A phenylalanine on a helix of the ribosomal silencing factor RsfS, from Actinomycetota, nestles among the heavy-chain loops of an antibody Fv, with other aromatic and several acidic residues nearby.

The target sequence: MNNQGKSPDLKSLEQRVRPSNPGGEPDPAVIHDRVRRAATIAVDLKADEVKILDMRELVTYTDYLLLCTGRNSRLTKRIAEDIGFKLKEEAGLLPRGTEGTSDGDWILLDFLDFVVHIFTPEAREFYRLDTLWKQAPVEVVS

The starting binder: VH: QVQLVQSGAEVKKPGASVKVSCKAFGYTFTDYAIHWVRQAPGQGLEWVGWIDPDGGYTRYAQKFQGRVTMTRDTSISTAYMELSRLRSDDTAVYYCARGGEDIPQAMDSWGQGTMVTVSS VL: DIQMTQSPSSVSASVGDRVTIACQASQYIILIFNWYQQRPGKAPQLLIYAASRLQSGVPSRFSGSGSGTDFTLTINSLQPEDFATYYCQQFSVNSLTFGGGTKLEIK

A model of the two together, with the target as the first chain:
Amino acid sequence: MNNQGKSPDLKSLEQRVRPSNPGGEPDPAVIHDRVRRAATIAVDLKADEVKILDMRELVTYTDYLLLCTGRNSRLTKRIAEDIGFKLKEEAGLLPRGTEGTSDGDWILLDFLDFVVHIFTPEAREFYRLDTLWKQAPVEVVS
Amino acid sequence: QVQLVQSGAEVKKPGASVKVSCKAFGYTFTDYAIHWVRQAPGQGLEWVGWIDPDGGYTRYAQKFQGRVTMTRDTSISTAYMELSRLRSDDTAVYYCARGGEDIPQAMDSWGQGTMVTVSS
Amino acid sequence: DIQMTQSPSSVSASVGDRVTIACQASQYIILIFNWYQQRPGKAPQLLIYAASRLQSGVPSRFSGSGSGTDFTLTINSLQPEDFATYYCQQFSVNSLTFGGGTKLEIK
Repeated sequence: MNNQGKSPDLKSLEQRVRPSNPGGEPDPAVIHDRVRRAATIAVDLKADEVKILDMRELVTYTDYLLLCTGRNSRLTKRIAEDIGFKLKEEAGLLPRGTEGTSDGDWILLDFLDFVVHIFTPEAREFYRLDTLWKQAPVEVVS
Repeated sequence: QVQLVQSGAEVKKPGASVKVSCKAFGYTFTDYAIHWVRQAPGQGLEWVGWIDPDGGYTRYAQKFQGRVTMTRDTSISTAYMELSRLRSDDTAVYYCARGGEDIPQAMDSWGQGTMVTVSS
Repeated sequence: DIQMTQSPSSVSASVGDRVTIACQASQYIILIFNWYQQRPGKAPQLLIYAASRLQSGVPSRFSGSGSGTDFTLTINSLQPEDFATYYCQQFSVNSLTFGGGTKLEIK
């Protein structure tokens, strides 16, 4: 938070604010369709253990997490690129933030209303995000 | 009860290397991550990196990439951190810490610390 | 990297007081946020993990709250053994960083 004339990154600093979409507030069904589309893109590229976690009753910063595993860092990078490209082409949707693309063992795409996590198998087991949020309802996508 | 016991204090000259050990007791060593965190005198905490003892997967803080190597010997439940090309600003207490079972990113048990002093 | 700014850097309080320590991240935290206590001459100890979950064995007078960029640690009914330095910690894909610490001094 800051002085009244300015805002750093989120500005303002208040609670996390999800940006308005041009057509108004996002429909919850549209958010779910977008994360399912990202999951389908991952499955089409042969990702393993593709799961959507429903975070809406657990945290305030996002509605869904997508967890998936690519067999190596080349595949994790390809999955991230295809999700980014296809969601931009199909829905005009860009991630607000992207982390981990240089190493590729764990890539994060932050679309605000959902967050995509793409792991190599070793990173998936090591970081254990599945167990961090084991209370979340899980949708397995195959 | 969980306990991490570290090797004793070290005094090193600039340019040398140091290898600190961390022996685990009271739990299954390979089930939990081991972090290394340092603290320079009068300063805050600084993460160095971590290791998965099951398989040896490691990740290092960017500042230490190329100078640190983390290893383990599962037969004696011991983790190691080796820091090379030491400088005077590497003087610190070096802690090992165990990551939690469900949340490895939270350090739920800490060793006693190992003082490493680098001076000419 | 995500910078963690703790405030205040030090605070004096009396036994029985309520103390609140703040930590502000330069970007909002979407993974993990934890709190540690370090008594003088001792190793740190985990107090709060995942922003608000109390570590086993930690007295219930400690609590954590917050999300996004703003996190707080609260100590209700301060005790003499709570004299320590408190560190916040975040974890992100690119880094694990600690705040600069808040030294709590008991009057």

Binder residues carry the prefix VH or VL and are numbered sequentially along each chain; unprefixed residues belong to the target. Every structure and outcome here is computed, and none comes from an assay. Each trial mutates the template, meaning the best design so far.

Problem: VH D54 in CDR-H2 and VL S52 in CDR-L2 have no steady target contact, while VL I29 in CDR-L1 grazes Y61. Predict the effect of VH D54K + VL I29R + VL S52N on complex formation.

Solution: Complex formation is predicted to be favoured, and this design becomes the template. VL R29 forms salt bridges with E99 and D110, VH K54 brushes E125, and VL N52 stays clear. Added positive charge plausibly suits this acidic surface, though no single mutation can be credited.

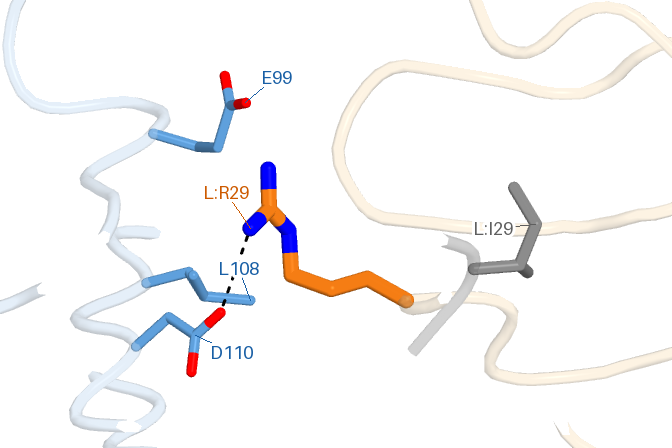
VL I29R beside E99, L108 and D110, with the old side chain gray, the new one orange and target residues blue. In every panel, a dashed line is a polar contact in that particular model; the text counts only contacts that most of the models share.

Problem: In CDR-H2, VH W50 lies against F126 and Y127, and VH D52 against F126. VH Y57 hydrogen-bonds to D105 and covers E122, A123, F126 and Y127. Does VH W50V + VH D52M + VH Y57R weaken or strengthen the predicted grip?

Solution: It weakens the predicted grip, so the template stays. VH V50 loses contact, VH M52 meets F126, VH R57 pairs with E122, and the binder shifts. Stripping aromatic cover from F126 and Y127 is a likely cost.

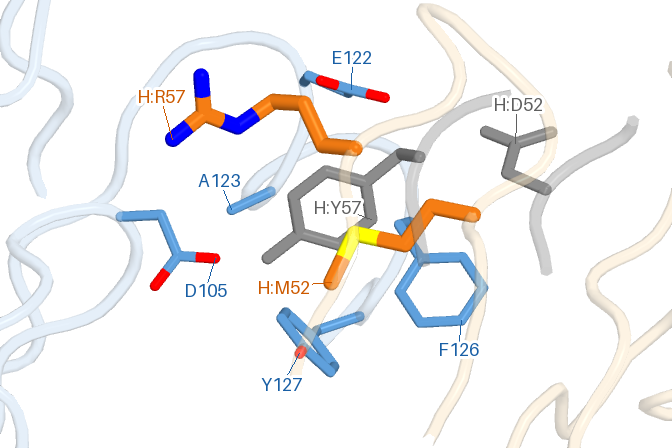
VH Y57R and VH D52M with D105, E122, F126 and Y127.

Problem: In CDR-H3, VH D102 makes a backbone hydrogen bond to T131 and a salt bridge with K134, and VH I103 rests on L132. VL F91 in CDR-L3 meets W106 and Y127. Does VH D102E + VH I103V + VL F91L leave predicted binding unchanged?

Solution: No, predicted binding goes up, and all three mutations are kept. VH E102 leans on T131 and pairs with K134, VH V103 only skims L132, and VL L91 retains W106. These lighter contacts do not explain the gain.

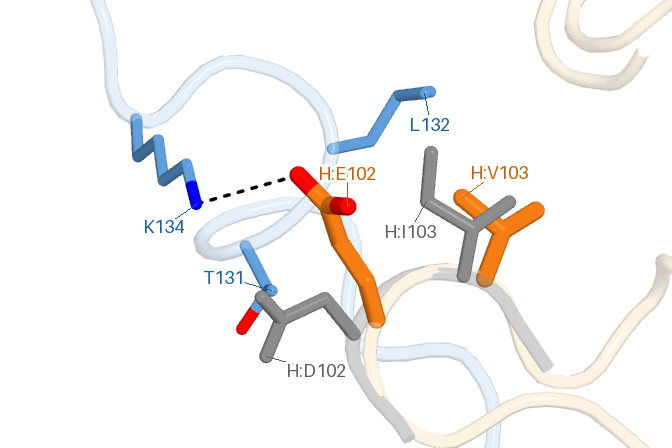
VH D102E and VH I103V with T131, L132 and K134.

Problem: VH T58 in CDR-H2 has no steady partner, and VL L31 in CDR-L1 touches W106 and H117. Say whether VH T58K + VL L31I raises predicted binding.

Solution: It does, and both mutations join the template. VH K58 stays off the target, while VL I31 keeps W106 and trades H117 for L129. The branched side chain may fit this hydrophobic patch better, although the added charge could also contribute.

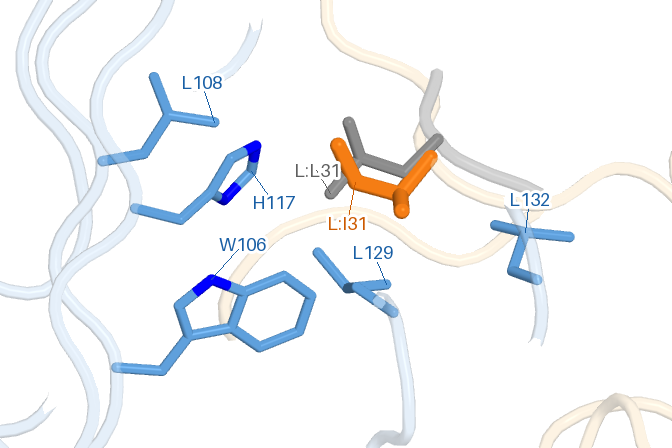
VL L31I among W106, L108, H117 and L129.

Problem: VH Y57 spans D105 and the F126 helix, VH E102 now contacts only T131, and VL R53 in CDR-L2 hydrogen-bonds to the L132 backbone. Predict the effect of VH Y57R + VH E102Q + VL R53M on complex formation.

Solution: Complex formation is predicted to be strongly disfavoured, and the template stands. VH R57 pairs with D105 but leaves the helix, VH Q102 merely brushes R128 and T131, and VL M53 loses the hydrogen bond. These losses probably add up.

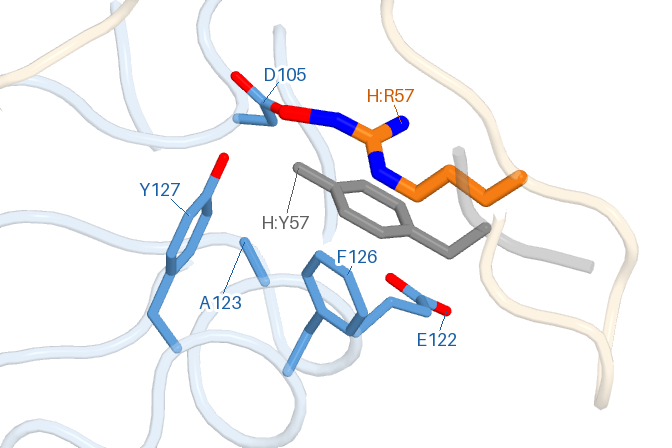
VH Y57R with D105, E122, A123, F126 and Y127.

Problem: VH Y57 covers the helix, and VL I31 sits on W106 and L129. Would you expect VH Y57N + VL I31V to weaken or strengthen the grip?

Solution: Neither; the predicted grip is essentially unchanged, and the template is retained. VL V31 keeps the same partners, while VH N57 only grazes E122. In CDR-H3, VH P104 and VH Q105 gain contacts with F126, which may offset the reduced CDR-H2 packing.

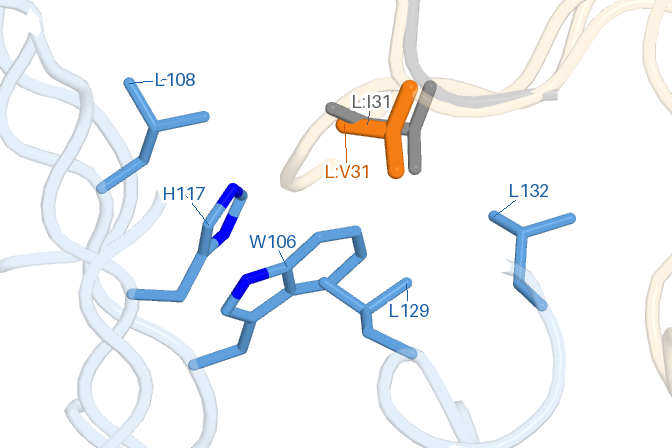
VL I31V with W106, L108 and L129.

Problem: VH E102 rests on T131, and VL L91 on W106. Does VH E102Q + VL L91Y leave predicted binding unchanged?

Solution: No, predicted binding falls sharply, and neither mutation is kept. VH Q102 makes only glancing contacts, VL Y91 reaches W106 and Y127, and VH R59 in CDR-H2 loses its salt bridge with D103. VH E102Q recurs in large losses, hinting that the acid matters, but the bulkier tyrosine may share the blame.

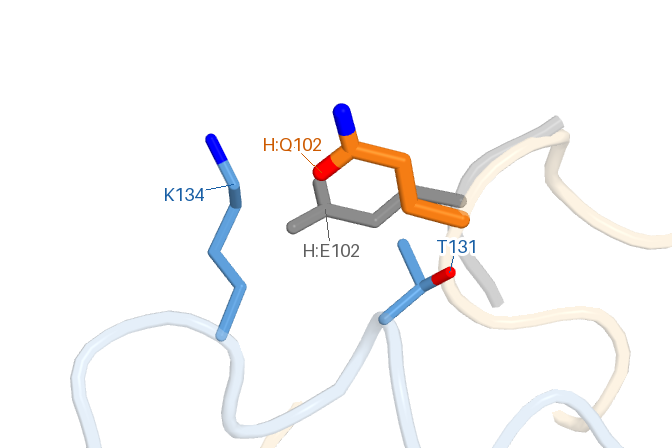
VH E102Q beside T131 and K134.

Problem: In the template, VH K54 forms a salt bridge with E125, and VL I31 contacts W106 and L129. Say whether VH K54A + VL I31K raises predicted binding.

Solution: It doesn't; predicted binding drops steeply, so the template stays. VH A54 loses E125, and the binder moves. VL K31 pairs with E99 while lying against W106, L108 and H117. Both the lost bridge and a charge in this largely hydrophobic patch are plausible costs.

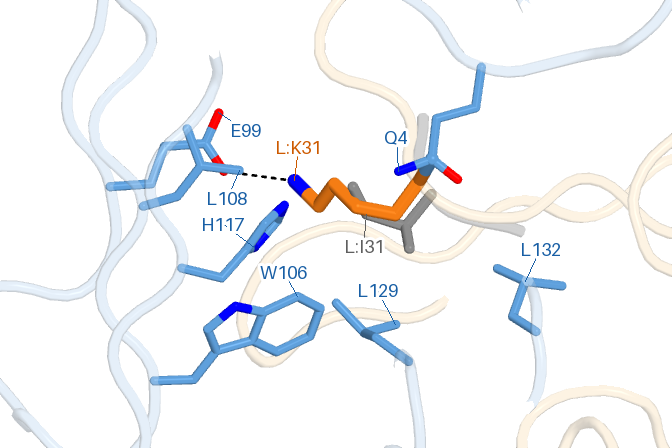
VL I31K among E99, W106, L108, H117 and L129.

Problem: VH D52 touches F126, and VL R29 pairs with E99 and D110. Predict the effect of VH D52N + VL R29I on complex formation.

Solution: Complex formation is predicted to be about the same, and the template stands. VH N52 keeps F126, while VL I29 just skims Y61 and D110. The binder shifts, bringing VL Y28 in CDR-L1 against R18. The arginine's salt bridges appear dispensable in this setting.

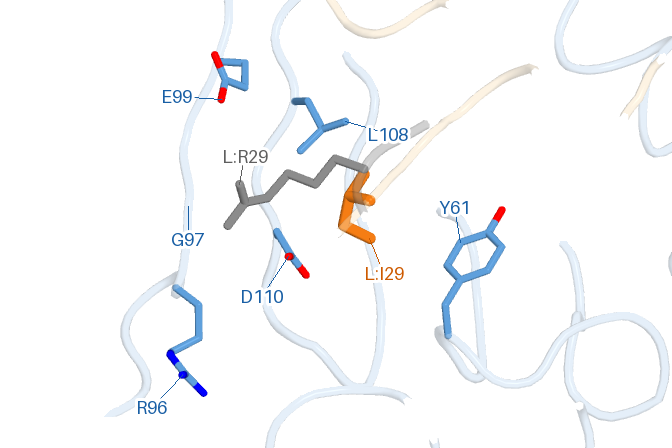
VL R29I with Y61, E99 and D110.

Problem: VH Y57 engages D105 and the helix, VL Y28 touches P19 and hydrogen-bonds to D110, and VL L91 meets W106. Does VH Y57W + VL Y28I + VL L91I weaken or strengthen the predicted grip?

Solution: Neither; the modelled grip hardly changes, and the template stays. VH W57 keeps most of the packing without the hydrogen bond, VL I28 finds V17, and VL I91 brushes Y127. As the binder resettles, CDR-H3 gains contact with F126, perhaps compensating again.

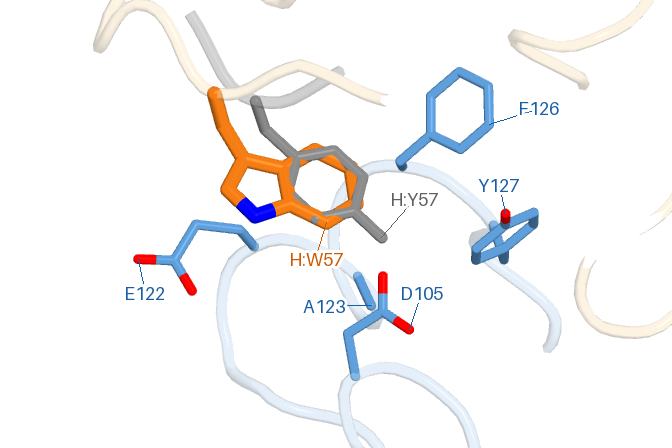
VH Y57W with D105, E122, A123 and F126.

Problem: VH I51 in CDR-H2 grazes F126, and VH Y57 lies across both F126 and Y127. Does VH I51V + VH Y57R leave predicted binding unchanged?

Solution: No, predicted binding goes down, and the mutations are dropped. VH V51 has no steady contact. VH R57 pairs with D105 and engages E122 and F126, but VH K54 loses E125 and VH Q105 loses its hydrogen bond to the Y127 backbone. Arginine may gain its contacts at the expense of others nearby.

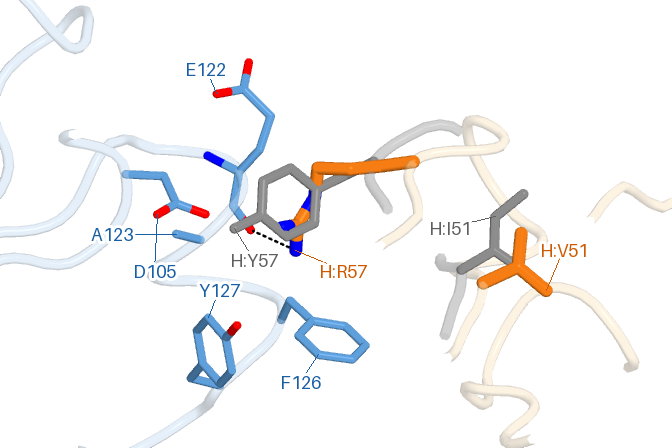
VH Y57R and VH I51V with D105, E122, F126 and Y127.

Problem: VH W50 covers F126 and Y127, VL R53 holds the L132 backbone, and VL V93 in CDR-L3 nestles against E99, W106 and L108. Say whether VH W50I + VL R53K + VL V93N raises predicted binding.

Solution: It doesn't; predicted binding is lower, and the template remains. VH I50 keeps only F126, VL K53 lets go, VL N93 loses W106, and the binder shifts. Thinner packing on the target's aromatic rings and lost hydrogen bonds probably both matter.

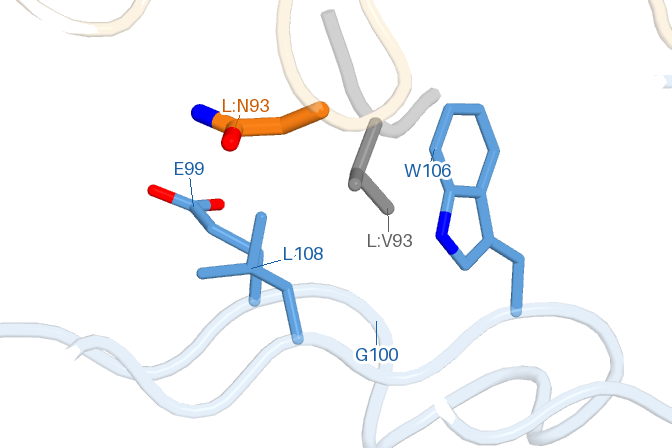
VL V93N with E99, G100, W106 and L108.

Problem: VH D52 touches F126, VH R59 forms salt bridges with D103 and D105, and VH E101 in CDR-H3 makes a backbone hydrogen bond to R128. Predict the effect of VH D52S + VH R59S + VH E101Y on complex formation.

Solution: Complex formation is predicted to be heavily disfavoured, so nothing is kept. VH S52 and VH Y101 retain their partners, but VH S59 loses the target entirely. Leaving the aspartates unpaired seems the likeliest cause, though VH K54 also loses E125.

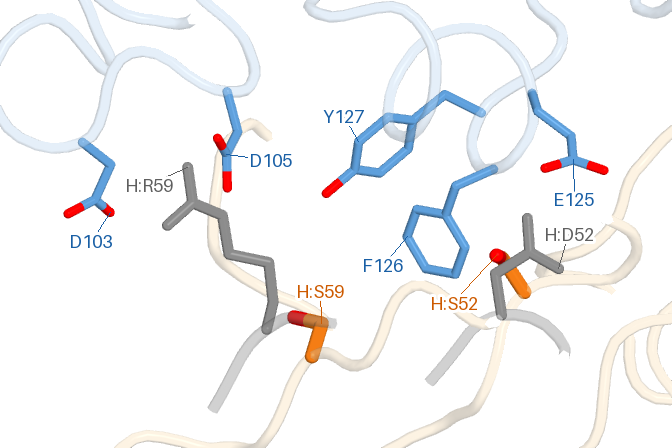
VH R59S and VH D52S with D103, D105, E125 and F126.

Problem: VH A33 in CDR-H1 sits against F126, and VL R29 bridges E99 and D110. Would you expect VH A33Y + VL R29K to weaken or strengthen the grip?

Solution: The predicted grip weakens, and the template stays. VL K29 touches D110 without a salt bridge. VH Y33 meets F126, but VH W50 loses Y127 and VH D52 loses F126. Crowding by the tyrosine is possible, yet similar contact losses are tolerated in other trials, so the cause is unclear.

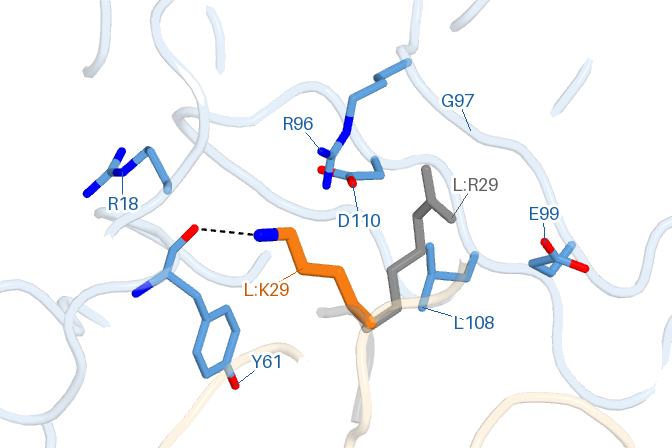
VL R29K with E99, L108 and D110.

Problem: VH Y57 hydrogen-bonds to D105, VL Y28 does so to D110, and VL V93 contacts E99, W106 and L108. Does VH Y57F + VL Y28S + VL V93S leave predicted binding unchanged?

Solution: No, predicted binding goes far down, and the template stands. VH F57 and VL S28 lose those hydrogen bonds, while VL S93 keeps its neighbours and adds a backbone hydrogen bond to E99. Since an earlier trial tolerates replacing both tyrosines, suspicion falls on the polar serine beside W106 and L108.

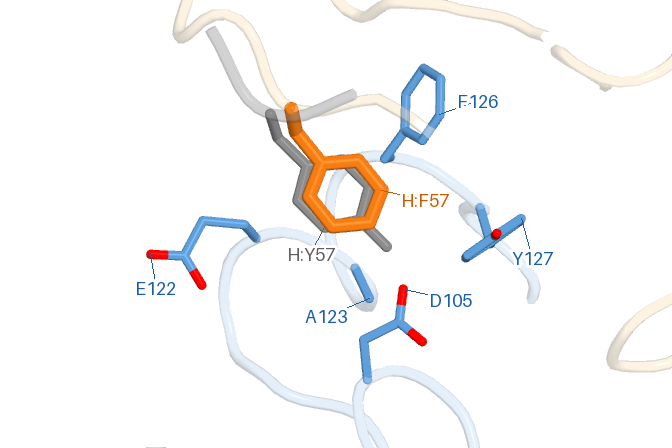
VH Y57F with D105, A123, F126 and Y127.

Problem: VH Y57 covers the helix, VH R59 pairs with D103 and D105, and VH P104 rests on R128. Say whether VH Y57N + VH R59W + VH P104L raises predicted binding.

Solution: It doesn't; predicted binding is much lower, and the mutations are discarded. VH N57 grazes E122, while VH W59 and VH L104 reach F126. The aspartate salt bridges and the backbone hydrogen bonds to R128 vanish. VH Y57N is tolerated elsewhere, so the missing arginine or the loss of proline's rigidity is more likely responsible.

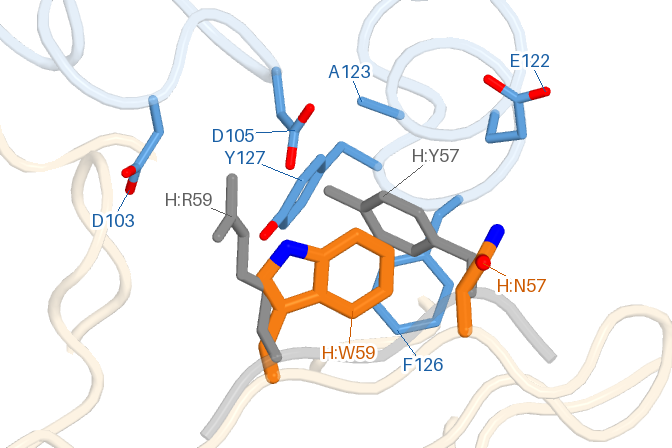
VH Y57N and VH R59W with D103, D105, E122 and F126.

Problem: VH Y57 engages D105 and the helix, VL Y28 meets P19 and D110, and VL R29 pairs with E99 and D110. Predict the effect of VH Y57H + VL Y28G + VL R29L on complex formation.

Solution: Complex formation is predicted to be essentially unaffected, and the template stays. VH H57 and VL G28 lose steady contact, but VL L29 settles against Y61, L108 and V115, and CDR-H3 closes on F126. This new packing may replace what is lost.

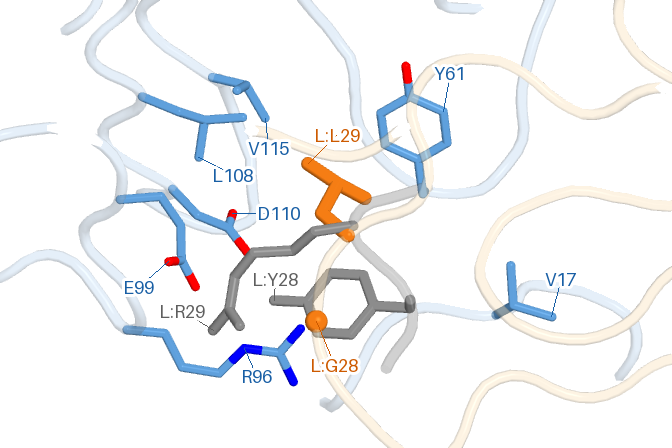
VL R29L and VL Y28G with Y61, E99, L108, D110 and V115.

The best design overall is the template from the fourth trial, carrying VH D54K + VH T58K + VH D102E + VH I103V + VL I29R + VL L31I + VL S52N + VL F91L. It is predicted to bind far better than the start, with a confidently modelled interface.

Its sequence: VH: QVQLVQSGAEVKKPGASVKVSCKAFGYTFTDYAIHWVRQAPGQGLEWVGWIDPKGGYKRYAQKFQGRVTMTRDTSISTAYMELSRLRSDDTAVYYCARGGEEVPQAMDSWGQGTMVTVSS VL: DIQMTQSPSSVSASVGDRVTIACQASQYRIIIFNWYQQRPGKAPQLLIYAANRLQSGVPSRFSGSGSGTDFTLTINSLQPEDFATYYCQQLSVNSLTFGGGTKLEIK

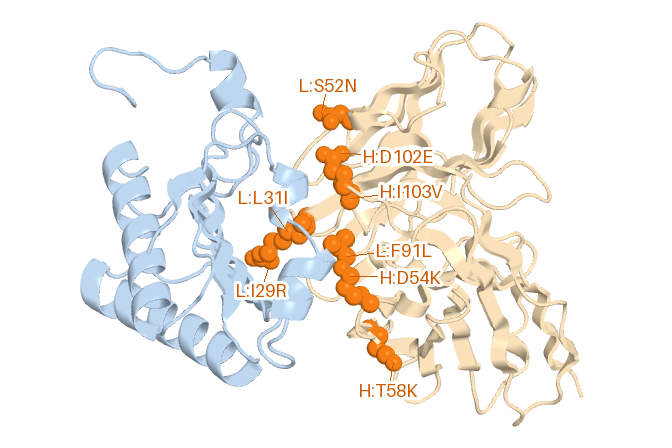
The final complex, with the target pale blue, the binder pale orange and side chains that differ from the start as orange spheres.

Because every trial combines mutations, the preferences of single positions are inferences. Around F126 and Y127, the predictions favour a large aromatic at VH 50 beside a small residue at VH 33. Around W106, they favour compact aliphatic side chains: isoleucine or valine at VL 31, leucine or isoleucine at VL 91, and valine at VL 93. Among charged residues, they favour VH R59 facing D103 and D105, VH K54 facing E125, VL R53 at the L132 backbone, and an acid at VH 102 near T131 and K134.

VL 28, VL 29 and VH 57 are more forgiving when other contacts form, although every trial with arginine at VH 57 fares worse. The predictions also argue against shrinking VH W50, replacing VH R59, neutralising VH E102, or placing charged or polar side chains at VL 31 and VL 93.